The target is a colicin immunity protein from Psychrobacter.

Target sequence: MNELIKAELLELRRHILADYQPTKVSIQAMKFLLDYSNEIPYELQSDLHSLIAMDMDEFILPQEECIKIIDRLIAWRS

Starting nanobody, numbered sequentially: QVQLQESGGGLVQPGGSLRLSCSASGSIFRIIMMGWYRQALGKQRELVANILRSGNAAYIDSVKGRFTISRDNAKNMVYLQMNSLKPEDTAVYFCNALVLLPSSGRDYDMYWGQGTQVTVSS

A model of the two together, with the target as the first chain:
Amino acid sequence: MNELIKAELLELRRHILADYQPTKVSIQAMKFLLDYSNEIPYELQSDLHSLIAMDMDEFILPQEECIKIIDRLIAWRS
Amino acid sequence: QVQLQESGGGLVQPGGSLRLSCSASGSIFRIIMMGWYRQALGKQRELVANILRSGNAAYIDSVKGRFTISRDNAKNMVYLQMNSLKPEDTAVYFCNALVLLPSSGRDYDMYWGQGTQVTVSS
């Protein structure tokens, strides 16, 4: 529920929907981890690591799976 | 499955430089990201810098412009060049590797070195 965290996740979500580029998503996820690692619970860090892994072709997720992960992160802190 | 060994720590004056090295061995094909964390006495371990297999890197704000992470994929080495060191950079520095197991899609192991002490003393 940090407004900055939510805004960054919504921006990433928008970019995925407009132009899905797995390599860009992996870099943004790495930067997100660096910025907010102290605030993200362990169970959600695994989701973030799944996005980061997309730097490698064999771990690329479908667009819709990336959106589900981001929506789960946005919904945290209910 | 992955072993990490750090080197290059030591005692340096403020404004000085050190270069940390980390060698990786074992199941290195599955390393997706490597990085450096640091832990000062009485504080939590904090992430300092990460680098992807592609060479893309990211840093916390307090070290941007002073620290550079790099990797040599052929040698399975990661380096942290630390310039313009300050007393607040004093910490044990740990190399880490994030390893992803493709069969589960969600199995991640973080592997750690034993740490190398960096002391910046005025």

All structures and binding effects here are computed, not measured.

Problem: The binder's CDR3 residues Leu98 and Leu100 rest against the target's His49 and Phe59, respectively. Does Leu98Phe/Leu100Asp render it less effective at binding?

Solution: Yes, it is predicted to be less effective, so the starting design remains the running best. Both new side chains keep the same partners. A carboxylate probably suits the Phe59 ring poorly, though the bulkier Phe98 could also be responsible.

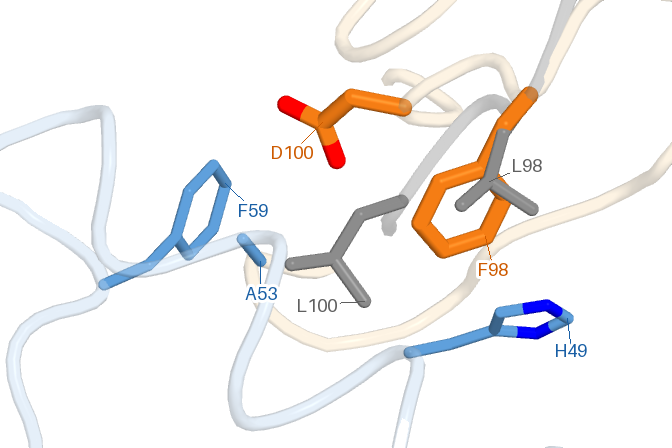
Leu98Phe/Leu100Asp beside the target's His49, Ala53 and Phe59, with old side chains gray, new ones orange and target residues blue. Dashes in these pictures mark polar contacts in a single prediction; only those that persist from model to model count as bonds in the text.

Problem: In CDR2, Leu52 touches the target's Ile27, Met30 and Asp55, while Ala58 only grazes its Met30, Lys31 and Leu34. Would Leu52Val/Ala58Val make the binder better?

Solution: Probably, yes, and this mutant becomes the running best. Val52 gives up Ile27 and the binder's Asn50 leaves Met30, but Val58 now sits firmly against Met30, Lys31 and Leu34. Filling that gap may explain the gain, although neither change is tested alone.

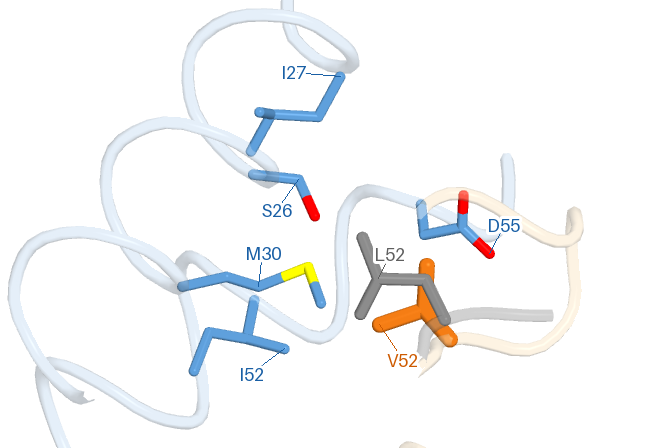
Leu52Val among the target's Ile27, Met30, Ile52 and Asp55.

Problem: CDR2's Asn56 lies against the target's Ile27. Does the Asn56Glu mutant lose affinity?

Solution: Yes, affinity is predicted to fall, and the change is dropped. Glu56 still reaches Ile27 and the binder's Asn50 regains the target's Met30, but the binder's Arg53 loses its backbone hydrogen bond to the target's Asp55. A negative charge near that aspartate is plausibly the trouble.

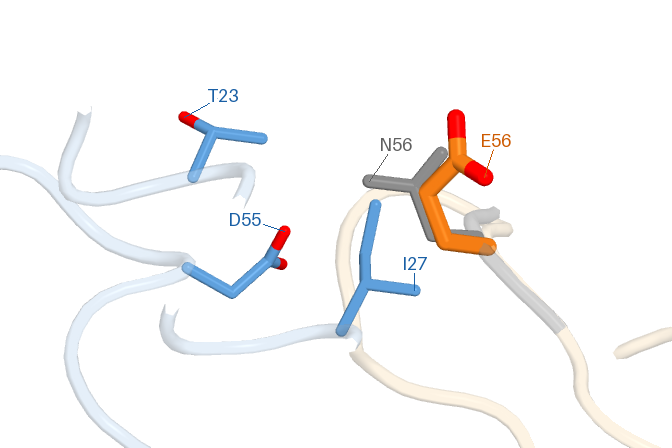
Asn56Glu near the target's Thr23, Ile27 and Asp55.

Problem: Met33, in CDR1, nestles against the target's Met30 and Ile52. Is Met33Ser a gain or a loss for binding?

Solution: Seemingly a large loss, so methionine stays. The prediction gives no reliable placement for this mutant. Serine is short and polar, and presumably cannot cover the greasy patch that methionine reaches.

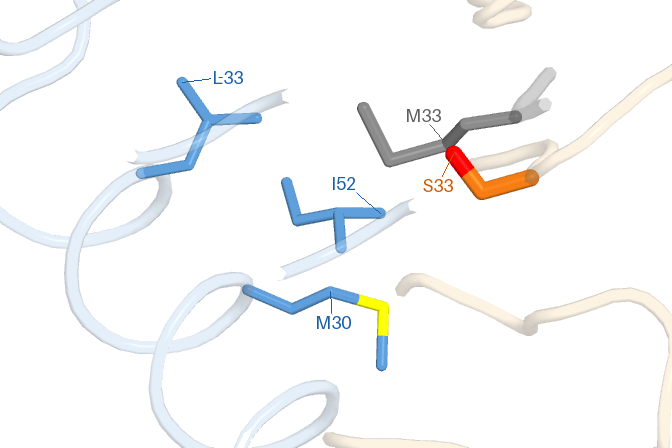
Met33Ser with the target's Met30, Leu33 and Ile52.

Problem: CDR1's Arg30 forms a salt bridge with the target's Glu58. Could Arg30Lys give the binder a tighter hold?

Solution: No, the predicted hold stays similar, and the running best keeps arginine. Lys30 preserves the salt bridge and also touches the target's Phe59. Either positive side chain appears to serve.

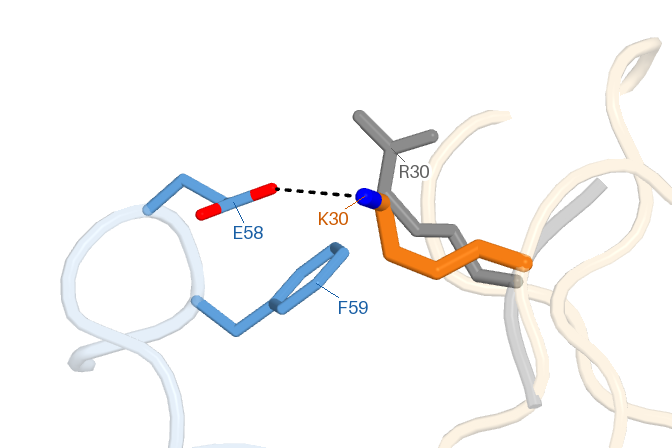
Arg30Lys beside the target's Glu58 and Phe59.

Problem: In CDR2, Val52 contacts the target's Met30 and Asp55, and Asn56 its Ile27. Does Val52Phe/Asn56Glu render the binder less effective?

Solution: Yes, far less effective by prediction, with no dependable model of the complex. Both changes are discarded. Glu56 alone carries a smaller penalty, which suggests that phenylalanine adds to the damage, perhaps by crowding a space that accommodates valine or leucine.

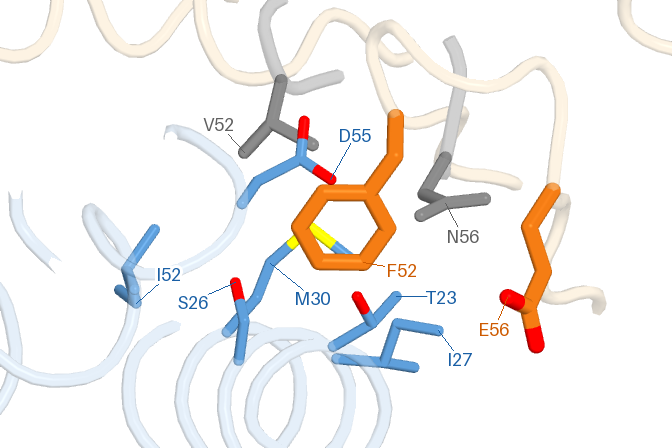
Val52Phe/Asn56Glu near the target's Ile27, Met30, Ile52 and Asp55.

Problem: The binder's Val52 sits between the target's Met30 and Asp55. Would Val52Lys make the binder better?

Solution: Probably not; it looks far worse, and valine stays. The binding arrangement is too uncertain to read contacts from. Lysine might in principle pair with Asp55, but a long, charged side chain likely fits badly in this snug spot next to Met30.

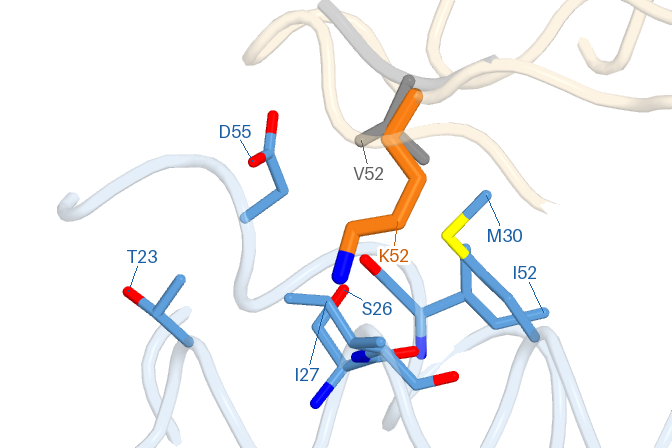
Val52Lys, laid onto the earlier design's pose, near the target's Ile27, Met30, Ile52 and Asp55.

Problem: Tyr108, in CDR3, leans on the target's His49 and Ser50. Does the Tyr108Leu mutant lose affinity?

Solution: No, it gains predicted affinity and becomes the running best. Leu108 keeps His49 and lets go of Ser50, while the binder's Arg106 gains a hydrogen bond to the backbone of the target's Glu58. The smaller side chain may let the loop settle more comfortably.

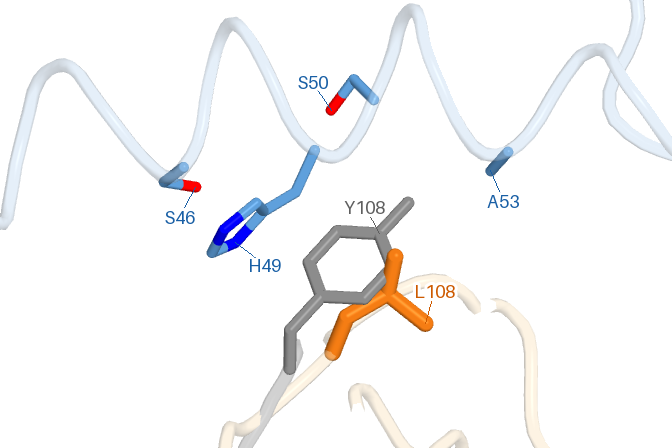
Tyr108Leu beside the target's His49, Ser50 and Ala53.

Problem: CDR1's Ile32 touches the target's Ile52, Ala53 and Phe59, and CDR3's Leu98 meets its His49. Is Ile32Met/Leu98Ile a gain or a loss for binding?

Solution: Seemingly a large loss, and neither change is kept. No trustworthy complex emerges from the prediction. Both replacements are hydrophobic, so shape is the likely issue: methionine is longer, and isoleucine branches nearer the backbone than leucine. Either could be to blame.

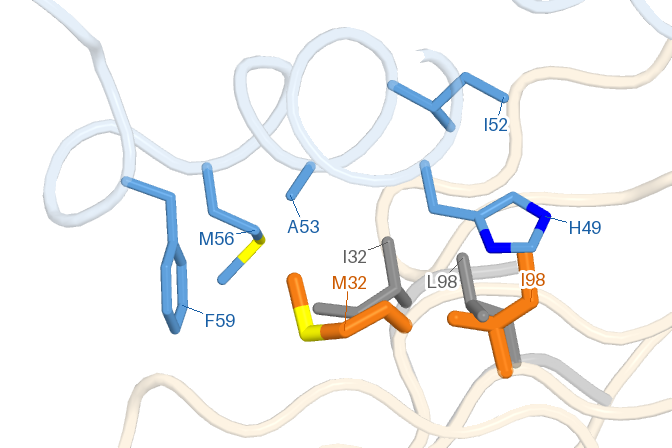
Ile32Met/Leu98Ile with the target's His49, Ile52, Ala53 and Phe59.

Problem: The binder's Ile32 lies on the target's Ile52, Ala53 and Phe59, and its Asn56 on the target's Ile27. Could Ile32Pro/Asn56Arg give a tighter hold?

Solution: Yes, the modelled hold is tighter, making this the running best. Pro32 meets the target's Ala53, Met56 and Phe59. Arg56 spans its Thr23 and Ile27 and forms a salt bridge with Asp55. The binder's Arg30 and Met110 also pick up the target's Phe59 and His49, respectively. The charge pairing is an appealing explanation, given how glutamate fares at 56, but proline may contribute by stiffening CDR1.

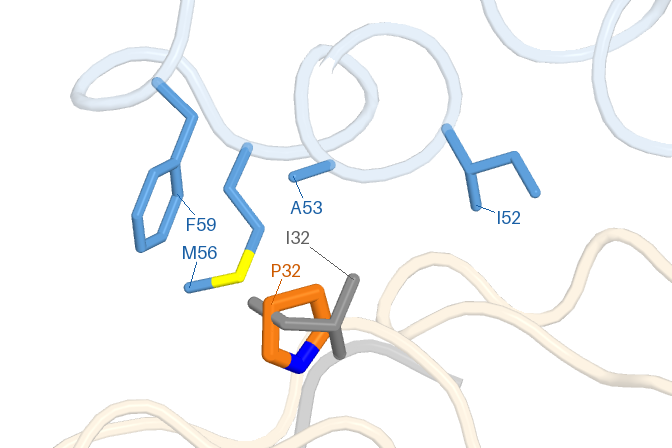
Ile32Pro among the target's Ile52, Ala53, Met56 and Phe59.

Problem: CDR2's Tyr59 just brushes the target's Leu34, and CDR3's Leu100 rests on its Phe59. Does Tyr59Trp/Leu100Val render the binder less effective?

Solution: No, it is predicted to be more effective, and the running best takes both changes. Trp59 remains peripheral and Val100 keeps Phe59, so their own contacts do not explain the gain. A subtle reseating might: the binder's Leu47 now reaches the target's Leu33 and its Leu108 lies against His49 and Ala53, although its Pro32 leaves Phe59.

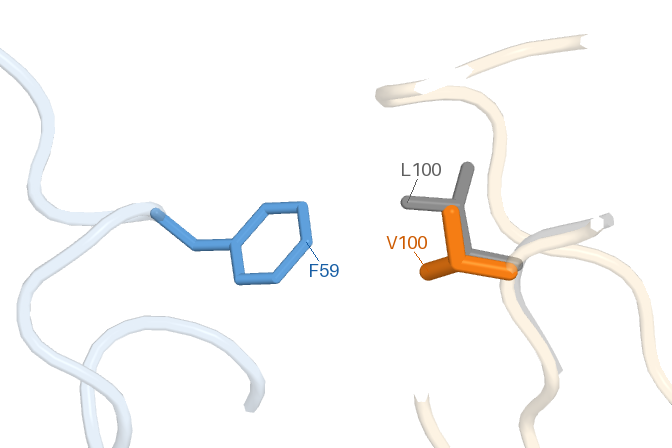
Leu100Val next to the target's Phe59.

Problem: In CDR1, Phe29 skims the target's Glu58, and Met33 presses on its Ile52. Would Phe29Tyr/Met33Pro make the binder better?

Solution: Probably not; it looks far worse and is set aside. Tyr29 stays marginal, while Pro33 trades Ile52 for the target's His49 and Ala53. Some contacts form elsewhere, but the binder's Arg30 and Pro32 lose the target's Met56, and its Arg53 loses the backbone hydrogen bond to Asp55. Proline is the likelier culprit: like serine, it lacks methionine's reach, and it may also distort the backbone.

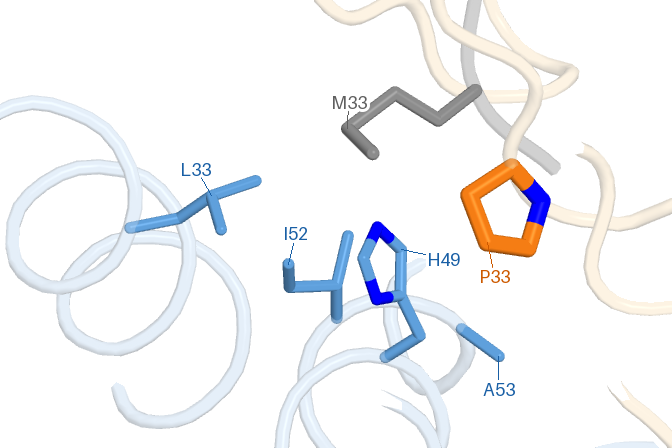
Met33Pro near the target's Leu33, His49, Ile52 and Ala53.

Problem: CDR2's Arg56 touches the target's Thr23 and Ile27 and pairs with its Asp55, while neighbouring Ala57 makes glancing contact with Ile27 and Met30. Does the Arg56Ala/Ala57Val mutant lose affinity?

Solution: Yes, predicted affinity drops, so the running best stands. Ala56 retains only Ile27, and Val57 hardly reaches Met30. The binder's Met33 gains the target's Met30, but its Leu47 loses Leu33. The missing salt bridge is the likeliest cost, though Val57 may share the blame.

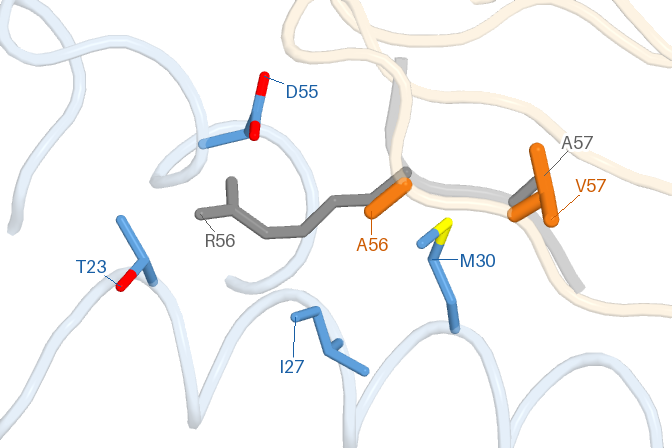
Arg56Ala/Ala57Val with the target's Thr23, Ile27, Met30 and Asp55.

Problem: In CDR3, Val100 contacts the target's Phe59, and Leu108 its His49 and Ala53. Is Val100Leu/Leu108Tyr a gain or a loss for binding?

Solution: Seemingly a large loss, and this return to the starting residues is not kept. Leu100 still meets Phe59, but Tyr108 holds only Ala53. Losing His49 hardly explains so large a predicted drop, but the result agrees with the earlier preference for leucine at 108 and suggests that compact side chains suit this loop.

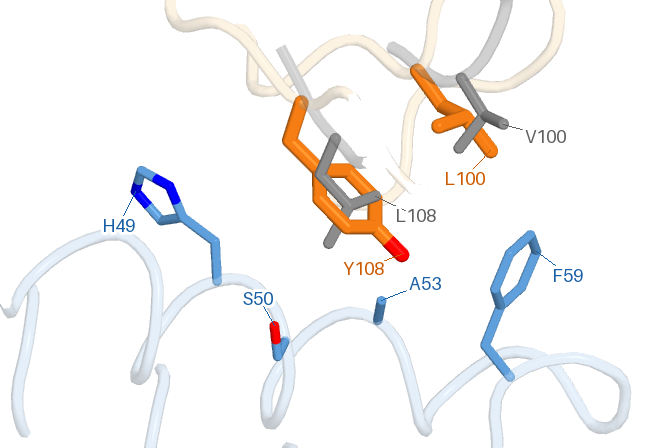
Val100Leu/Leu108Tyr beside the target's His49, Ser50, Ala53 and Phe59.

Problem: CDR1's Arg30 lies along the target's Met56 and Phe59 and pairs with its Glu58, while CDR2's Arg56 touches Thr23 and Ile27 and pairs with Asp55. Could Arg30Val/Arg56Asp give a tighter hold?

Solution: No, the computed hold is looser, and both arginines stay. Val30 keeps the nonpolar contacts but cannot form a salt bridge. Asp56 retains Ile27 and places its negative charge close to the target's Asp55. Lost attraction and added repulsion probably both count.

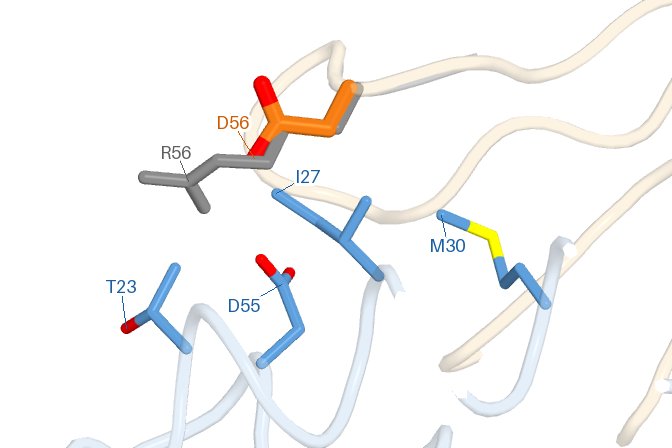
Arg56Asp near the target's Thr23, Ile27, Met30 and Asp55.

Problem: CDR2's Arg53 touches the target's Met56 and makes a backbone hydrogen bond to its Asp55. Does Arg53Val render the binder less effective?

Solution: No, it is predicted to be about equally effective, and the running best is unchanged. Val53 keeps both interactions. This position apparently works through its backbone and some nonpolar contact, with little need for charge.

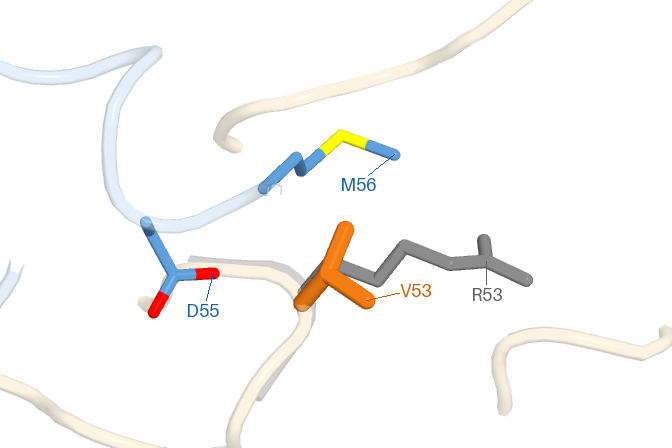
Arg53Val beside the target's Asp55 and Met56.

The best design overall carries Ile32Pro/Leu52Val/Asn56Arg/Ala58Val/Tyr59Trp/Leu100Val/Tyr108Leu. It is predicted to bind far better than the starting nanobody, with a confidently modelled interface.

Final sequence: QVQLQESGGGLVQPGGSLRLSCSASGSIFRIPMMGWYRQALGKQRELVANIVRSGRAVWIDSVKGRFTISRDNAKNMVYLQMNSLKPEDTAVYFCNALVVLPSSGRDLDMYWGQGTQVTVSS

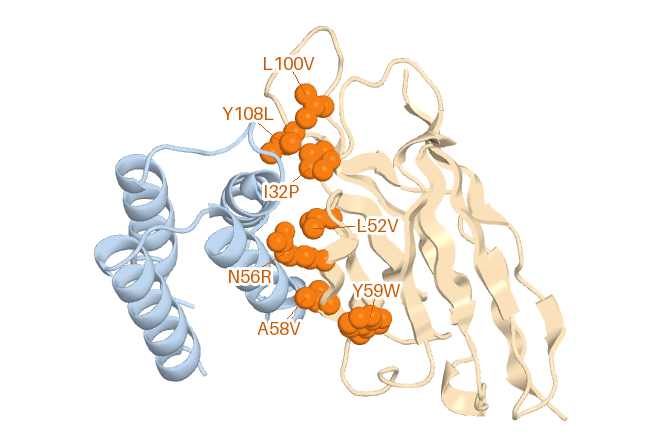
The whole final complex, with the target pale blue, the binder pale orange and side chains that differ from the start as orange spheres.

Against this target, the predictions favor closely fitted nonpolar side chains flanked by positive charge. On the binder, that means methionine at 33 against the target's Ile52, proline at 32 against Ala53 and Met56, and valines at 52 and 58 around Met30, with framework Leu47 and Ile60 covering Leu34. In CDR3, they favor Leu98, Leu108 and Met110 around the target's His49, and Val100 on its Phe59. Several of these preferences come from paired changes, so individual credit is uncertain.

The target's acidic residues appear to want positive partners: arginine or lysine at binder position 30 for Glu58, and arginine at 56 for Asp55. That aspartate also takes hydrogen bonds from the binder's Ser54 and the backbone at 53, where valine serves as well as arginine. The predictions argue against acidic residues at binder position 56, phenylalanine or lysine at 52, serine or proline at 33, and tyrosine at 108.